Mutating a minibinder against a DUF3622 domain-containing protein

The starting design is a helical minibinder of 69 residues that has no well-defined position on its target, a DUF3622 domain-containing protein from Gammaproteobacteria. All structures and effects on binding here are computed, not measured, and reflect how a structure prediction model judges the interface.

Target sequence: MAKFDYRIVEKRNAWAAEITRQVTSRRTVVSKRQLGFESEAEAVEWAQKELVEFAKTQAVRNDRKSEQRTEKEEMIARKKEKSAAQKAEYEAARDAANDEDEYDYDEE

Starting design: SNFKELMKILKEKLEYLKKLAKKTGDEEMEDVVDDVEDQAEDVENEEQVENMIETVEDLIEVFEEKLSS

Co-folded model of the target and the binder:
């Protein structure tokens, strides 16, 4: 089932188009409704155009989210690299100090 | 029921729906709220606002069901 779809409803001598959206694996809701079409064909034409617009809007959102995830992942990776470098620098300084202390003890 | 009062009701329900979407942490539900908010900016009459209120009420039910399961 497509994430966005449409359906046509006949009501009181008029036609309505409903744009549906799947919100969960089991739930679909009407996202947009237009009433008052004179024919089924007019309702379908409107619905097909609206589906294109909904898909475009969602694609833009998906691209934006992907960019934000990539930026966040890069920031996390840089932070991990910086933290690892700082830990390595600390450990190297500690090891150097330990060598000097051990050497001093052995002499005296 | 006049347009201005219905718009106030719609906005209050939208704020609640937005809070529910944030609680789920589900990007899909946040996208749904964004779509509805965009549509709410385009309403021009009482019938459209009433239809939007029904849509938001349906969404609230779906989001609450998600949070309780």
């Amino acid at each position: 089932m497509a994430k966005f779809d449409y359906r046509i409803v006949e009501k009181r001598n008029a036609w309505a188009a409903e744009i549906t959206r799947q919100v969960t694996s089991r739930r679909t809701v009407v996202s947009k409704r237009q009433l008052g079409f004179e024919s089924e064909a007019e309702a379908v034409e409107w619905a097909q155009k609206e589906l294109v617009e909904f898909a475009k809007t969602q694609a833009v959102r998906n691209d934006r989210k992907s960019e934000q995830r990539t930026e966040k992942e890069e920031m996390i990776a840089r932070k991990k690299e910086k933290s690892a470098a700082q830990k390595a620098e600390y450990e190297a300084a500690r090891d150097a100090a330990n060598d000097e202390d051990e050497y001093d003890y052995d002499e005296e | 029921s006049n347009f201005k009062e219905l718009m106030k009701i719609l906005k209050e329900k939208l704020e609640y729906l937005k809070k529910l979407a944030k609680k789920t942490g589900d990007e899909e539900m946040e996208d749904v709220v964004d779509d509805v908010e965009d549509q709410a900016e385009d309403v021009e009459n009482e019938e459209q606002v009433e239809n939007m209120i029904e849509t938001v009420e349906d969404l609230i039910e779906v989001f609450e069901e998600k949070l309780s399961s």

Each candidate mutates the working design, the best binder so far, and is compared with it.

The first candidate, E28D in helix 2, leaves predicted binding about the same. The side chain keeps its negative charge and shortens by one carbon. Neither version is placed reliably on the target, so there are no contacts to compare.

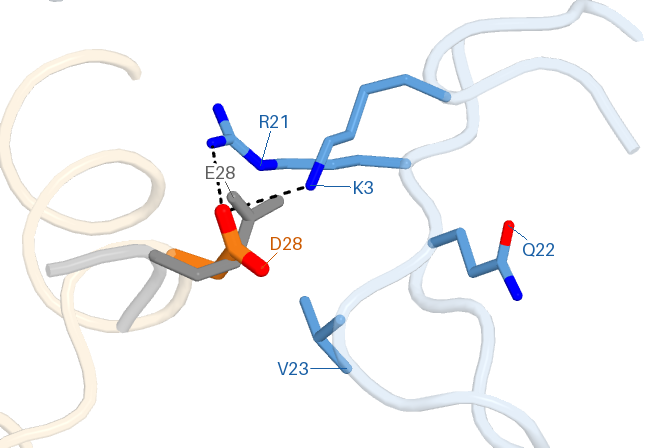
E28D with target K3, R21, Q22 and V23; close-ups show the old side chain in gray, the new one in orange and target residues in blue. Here and below, any dashes link polar atoms that lie close in one sampled model; the discussion ignores those that don't recur across predictions.

E27Q/L59M is a poorer predicted binder. It removes a negative charge from helix 2 and puts a more flexible hydrophobic side chain in helix 3. With the placement still uncertain, contacts cannot explain the loss.

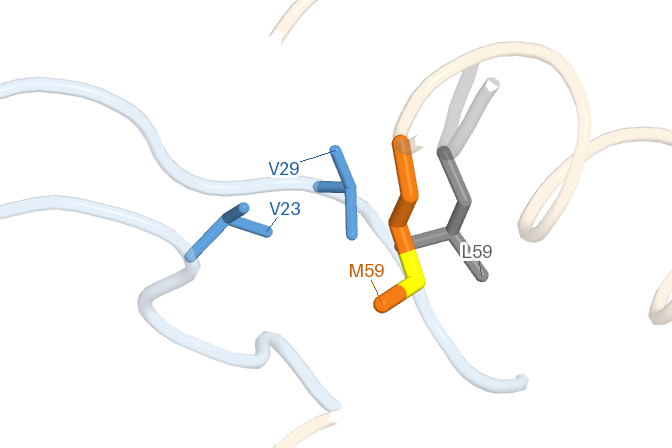
L59M with target V23 and V29.

With M29E, the modelled interface deteriorates. A hydrophobic side chain in helix 2 becomes charged, which could cost nonpolar packing, but there is no dependable pose to check this against.

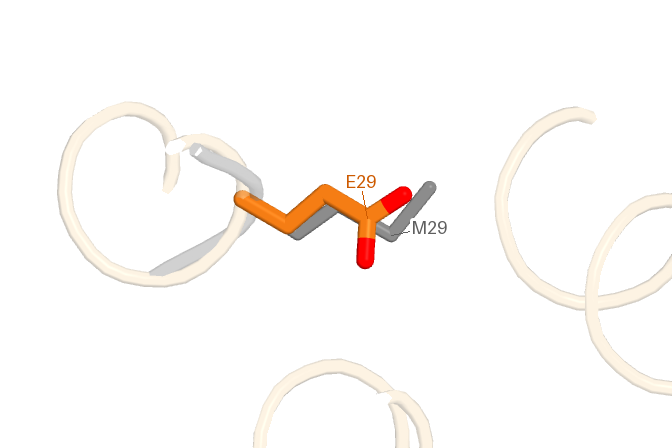
M29E, with the old binder overlaid on the new pose and no target residue near enough to draw.

T55A/E65W is predicted to bind worse. Helix 3 loses a hydroxyl group at one position and trades an acid for a bulky aromatic ring at another. The pose remains unresolved, and neither mutation can be singled out.

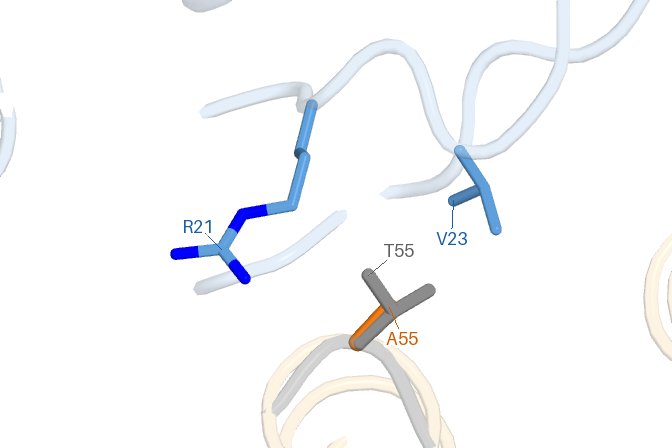
T55A with target R21 and V23, the old binder overlaid on the new pose.

V32G/E47D is predicted to diminish binding. Glycine removes a hydrophobic side chain and may loosen helix 2, while aspartate shortens an acid in helix 3. There are again no trustworthy contacts to interpret.

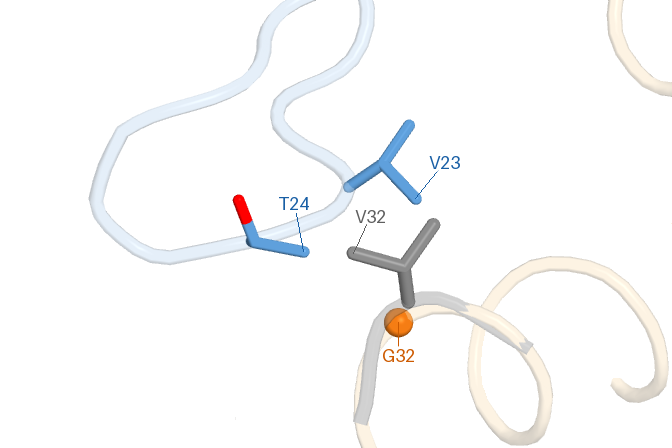
V32G with target V23 and T24, the old binder overlaid on the new pose.

E28D/D58E is a better predicted binder and becomes the working design. The binder now takes a defined position, with D28 in helix 2 forming salt bridges to target K3 and R21, and E58 in helix 3 forming one to target R33. Since E28D alone made little difference, D58E appears to matter, either by itself or together with it. The charge is unchanged, so the gain may come from acids whose lengths better suit these basic partners.

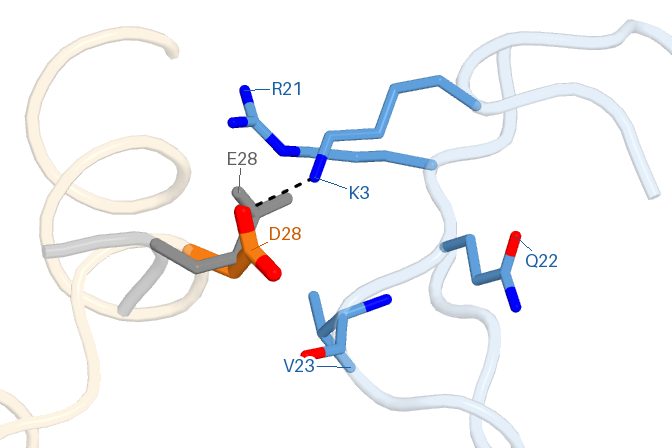
E28D with target K3, R21, Q22 and V23.

D34Y/E65W is predicted to bind far worse. In the working design, D34 in helix 2 pairs with target R61, and E65 in helix 3 with target R27. With aromatics at both positions, the binder no longer has a definite placement. Lost charge pairing or added bulk at either site could be responsible.

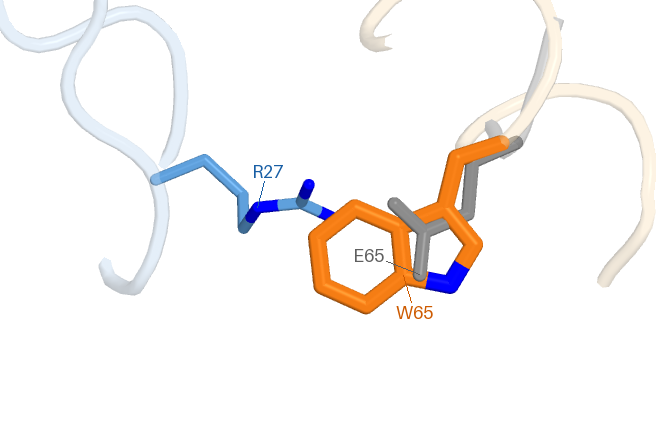
E65W with target R27, the variant overlaid on the earlier design's pose.

The modelled interface deteriorates with D31N. Binder D31, in helix 2, forms salt bridges with target R21, R61 and K65, rests against that same R61, and hydrogen-bonds to target Q58. Asparagine has nearly the same shape but is neutral, and the pose becomes uncertain, suggesting that this basic cluster needs the negative charge.

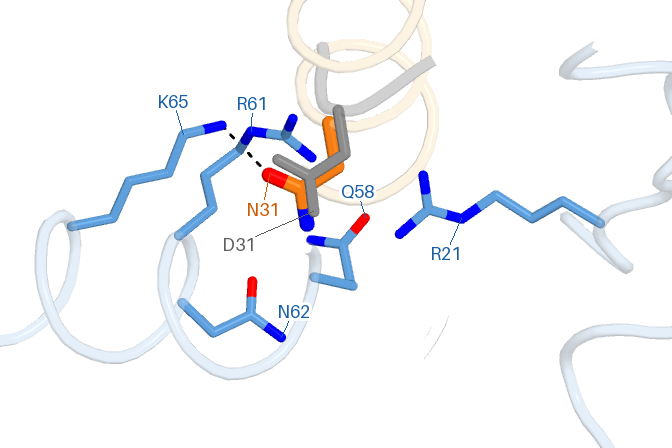
D31N with target R21, Q58, R61, N62 and K65.

D35K is a far poorer predicted binder. One helical turn past position 31, binder D35 pairs with target R21 and R61 and lies against target F54. Lysine would bring a positive charge up to those arginines, and repulsion is a likely reason that the candidate finds no settled position.

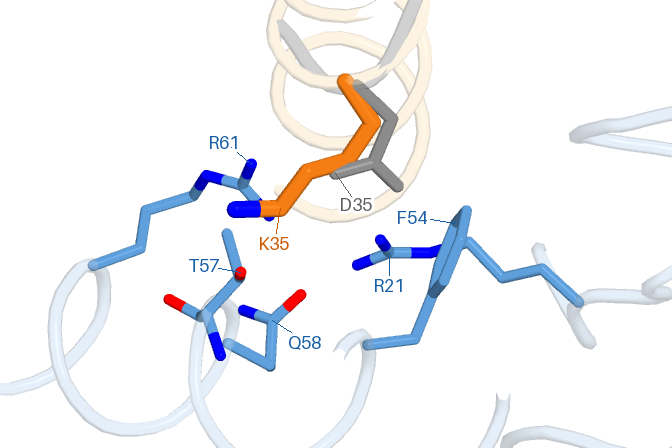
D35K with target R21, F54, T57, Q58 and R61, the variant overlaid on the earlier design's pose.

E27D/D35N is predicted to diminish binding. It shortens the helix 2 acid that reaches target R69 and neutralizes the one that pairs with target R21 and R61, leaving the placement unreliable. This fits a need for negative charge at binder position 35, although E27D may contribute.

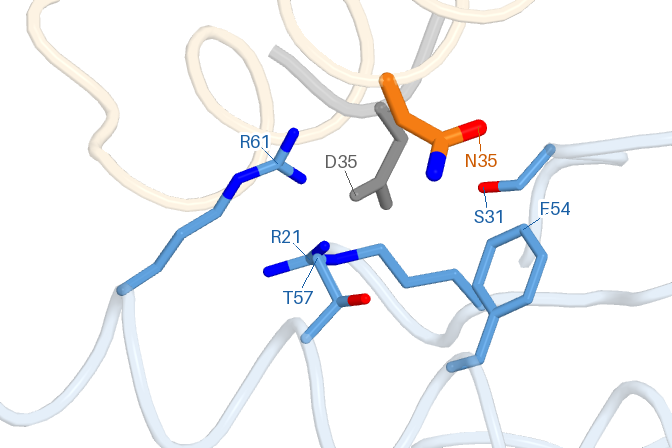
D35N with target R21, S31, F54, T57 and R61.

With D31E/E47K, the modelled interface deteriorates sharply. The acid facing target R21, R61 and K65 grows longer, while binder E47, which only grazes target L35, reverses its charge. No clear pose survives. Glutamate may fit the cluster poorly, or lysine may weaken the attraction to a basic surface; the two effects cannot be separated.

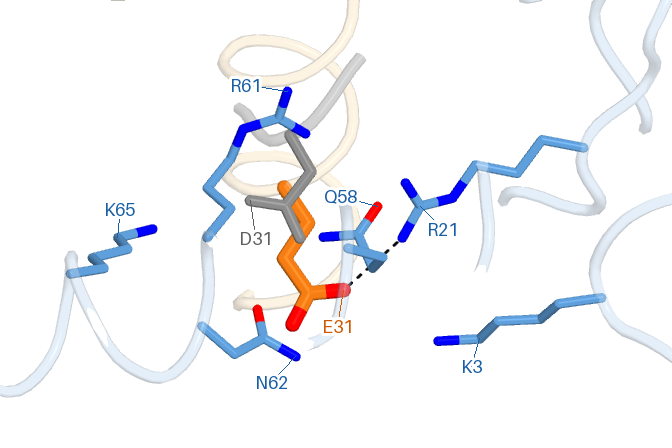
D31E with target K3, R21, Q58, R61, N62 and K65.

K66I is predicted to boost binding greatly and joins the working design. Near the end of helix 3, the lysine made only glancing contact with target T24, whereas isoleucine lies against target R27. The mutation plausibly helps by removing a positive charge near that arginine and offering it a nonpolar surface instead.

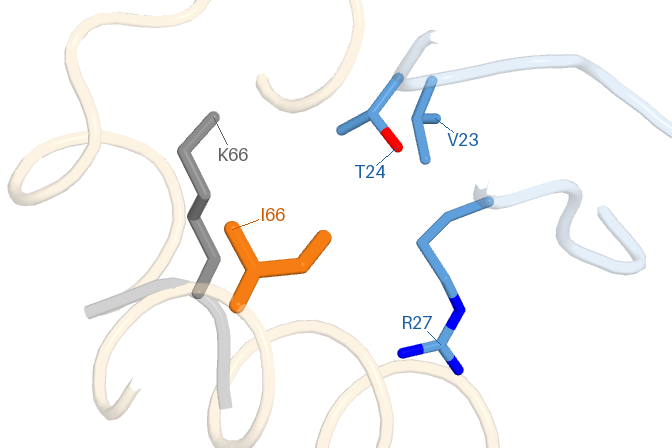
K66I with target V23, T24 and R27.

With T55V, the modelled interface improves, and the mutation is carried forward. Threonine in helix 3 hydrogen-bonded to target R33; valine, similar in shape but nonpolar, nestles against it. Because binder E58 already pairs with this arginine's charge, covering its hydrocarbon stem may be worth more than the hydrogen bond.

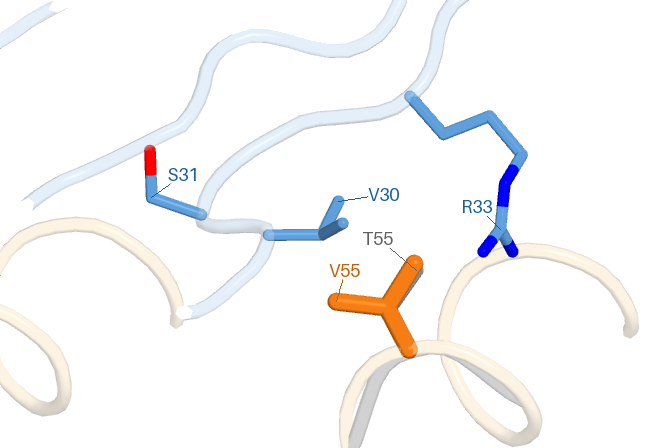
T55V with target V30, S31 and R33.

D31N, now made in the updated working design, is predicted to bind worse. This time the pose holds: asparagine touches target R21 and Q58 and hydrogen-bonds to target Q58 and K65, but the aspartate's salt bridges are gone. Binder E27 also loses its bridge to target K65. Elsewhere, binder D38 and E54 gain bridges to target R61 and R33 respectively, and binder I66 sits more firmly against target R27. These gains apparently cannot replace the charge at position 31.

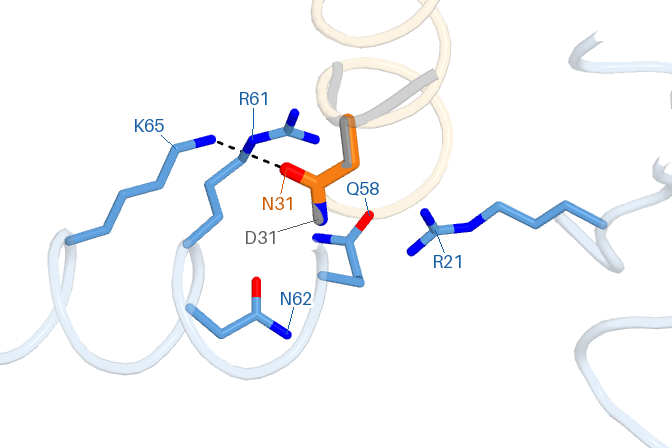
D31N with target R21, Q58, R61, N62 and K65.

D42E makes little difference to predicted binding and is not kept. Neither acid at this helix 2 position makes a lasting contact with the target, so the extra length probably has nothing to act on.

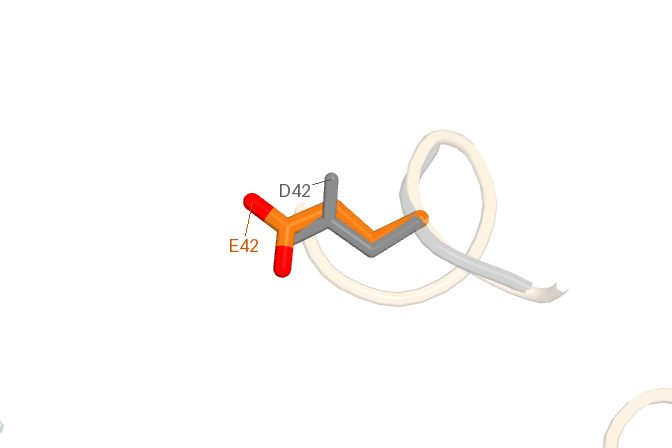
D42E, with no target residue near enough to draw.

Q39K is a poorer predicted binder. The helix 2 glutamine hydrogen-bonds to the backbone of target S31 and leans on target K32. Lysine gains a salt bridge to target E50 and contact with target F54, but gives up the backbone bond and sets its positive charge beside target K32. Packing shifts elsewhere too: binder V32, V55 and V62 gain contacts, while binder D28 parts from target V23 and binder N51 loses its hold on target R33. Repulsion and lost backbone hydrogen bonds probably outweigh the gains.

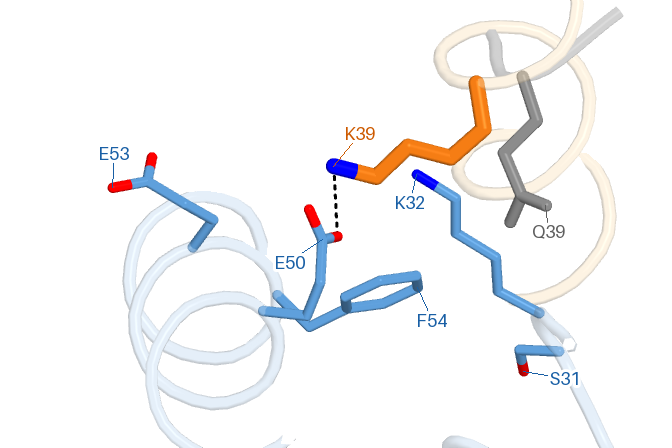
Q39K with target S31, K32, E50, E53 and F54.

E50L, in the binder's helix 3, leaves the modelled interface about as good as before, and the working design stands. Neither side chain engages the target consistently. Binder I66 makes fuller contact with target R27, to no evident benefit.

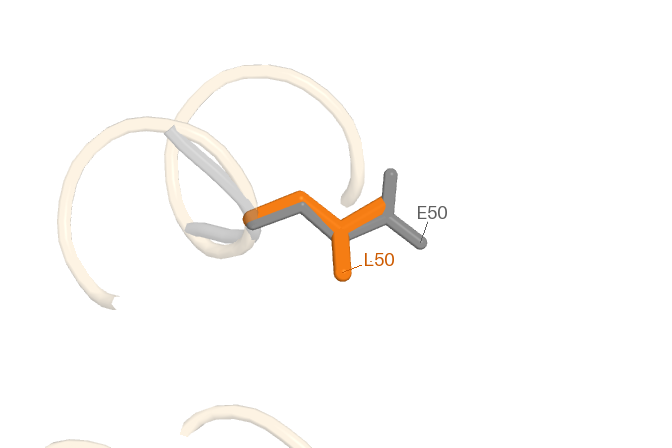
Binder E50L, with no target residue near enough to draw.

I66L is predicted to bind about equally well, so isoleucine stays. In the current working design, I66 only brushes target T24 and R27. Leucine settles against T24, and binder V62 picks up contact with target R27. The tie suggests that replacing lysine with an uncharged, hydrophobic residue matters more here than the exact fit.

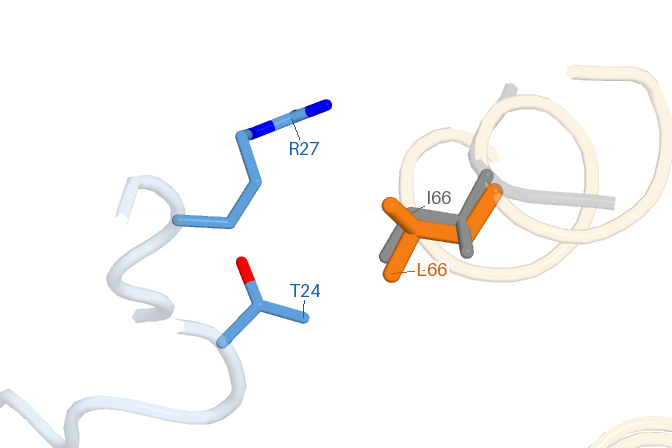
I66L with target T24 and R27.

The best design overall carries E28D/T55V/D58E/K66I. It is a far better predicted binder than the starting design, and its interface is modelled with confidence.

Final design: SNFKELMKILKEKLEYLKKLAKKTGDEDMEDVVDDVEDQAEDVENEEQVENMIEVVEELIEVFEEILSS

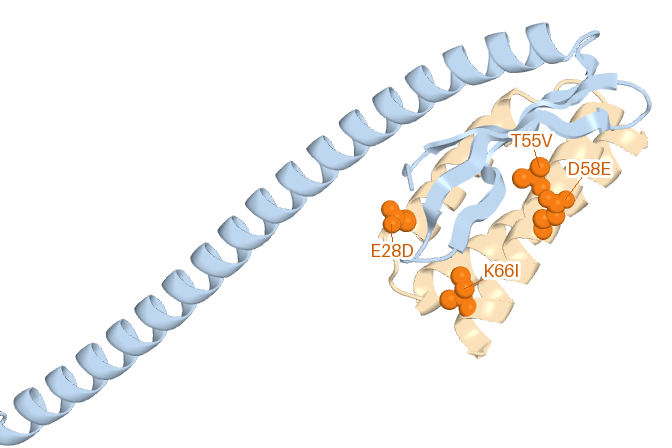
The whole final complex, with the target in pale blue, the binder in pale orange and side chains that differ from the start as orange spheres.

Against this target, the predictions favor a binder that meets a basic surface with well-placed acids and adds nonpolar packing alongside them. On helix 2, aspartates at 28, 31 and 35 engage the patch formed by target K3, R21, R61 and K65, supported by binder E27. The evidence for negative charge is clearest at 31, where even asparagine falls short. Binder M29 and V32 cover target V23 and R21, and a neutral glutamine at 39 reaches the backbone of target S31.

On helix 3, the favored design pairs E54, E58 and E65 with target R12, R33 and R27 respectively, and its N51 hydrogen-bonds to the backbone of target R33. Hydrophobic side chains complete this face: valine at 55 against target R33, binder L59 and V62 over target V29, and isoleucine or leucine at 66 near target T24 and R27. Binder positions 42 and 50 make no steady contact and tolerate the mutations tried. The predictions argue against neutralizing binder D31, against replacing the acids at 34 and 65 together with aromatics, and against lysine at 35, 39 or 66, where it would lie near the target's own positive charges.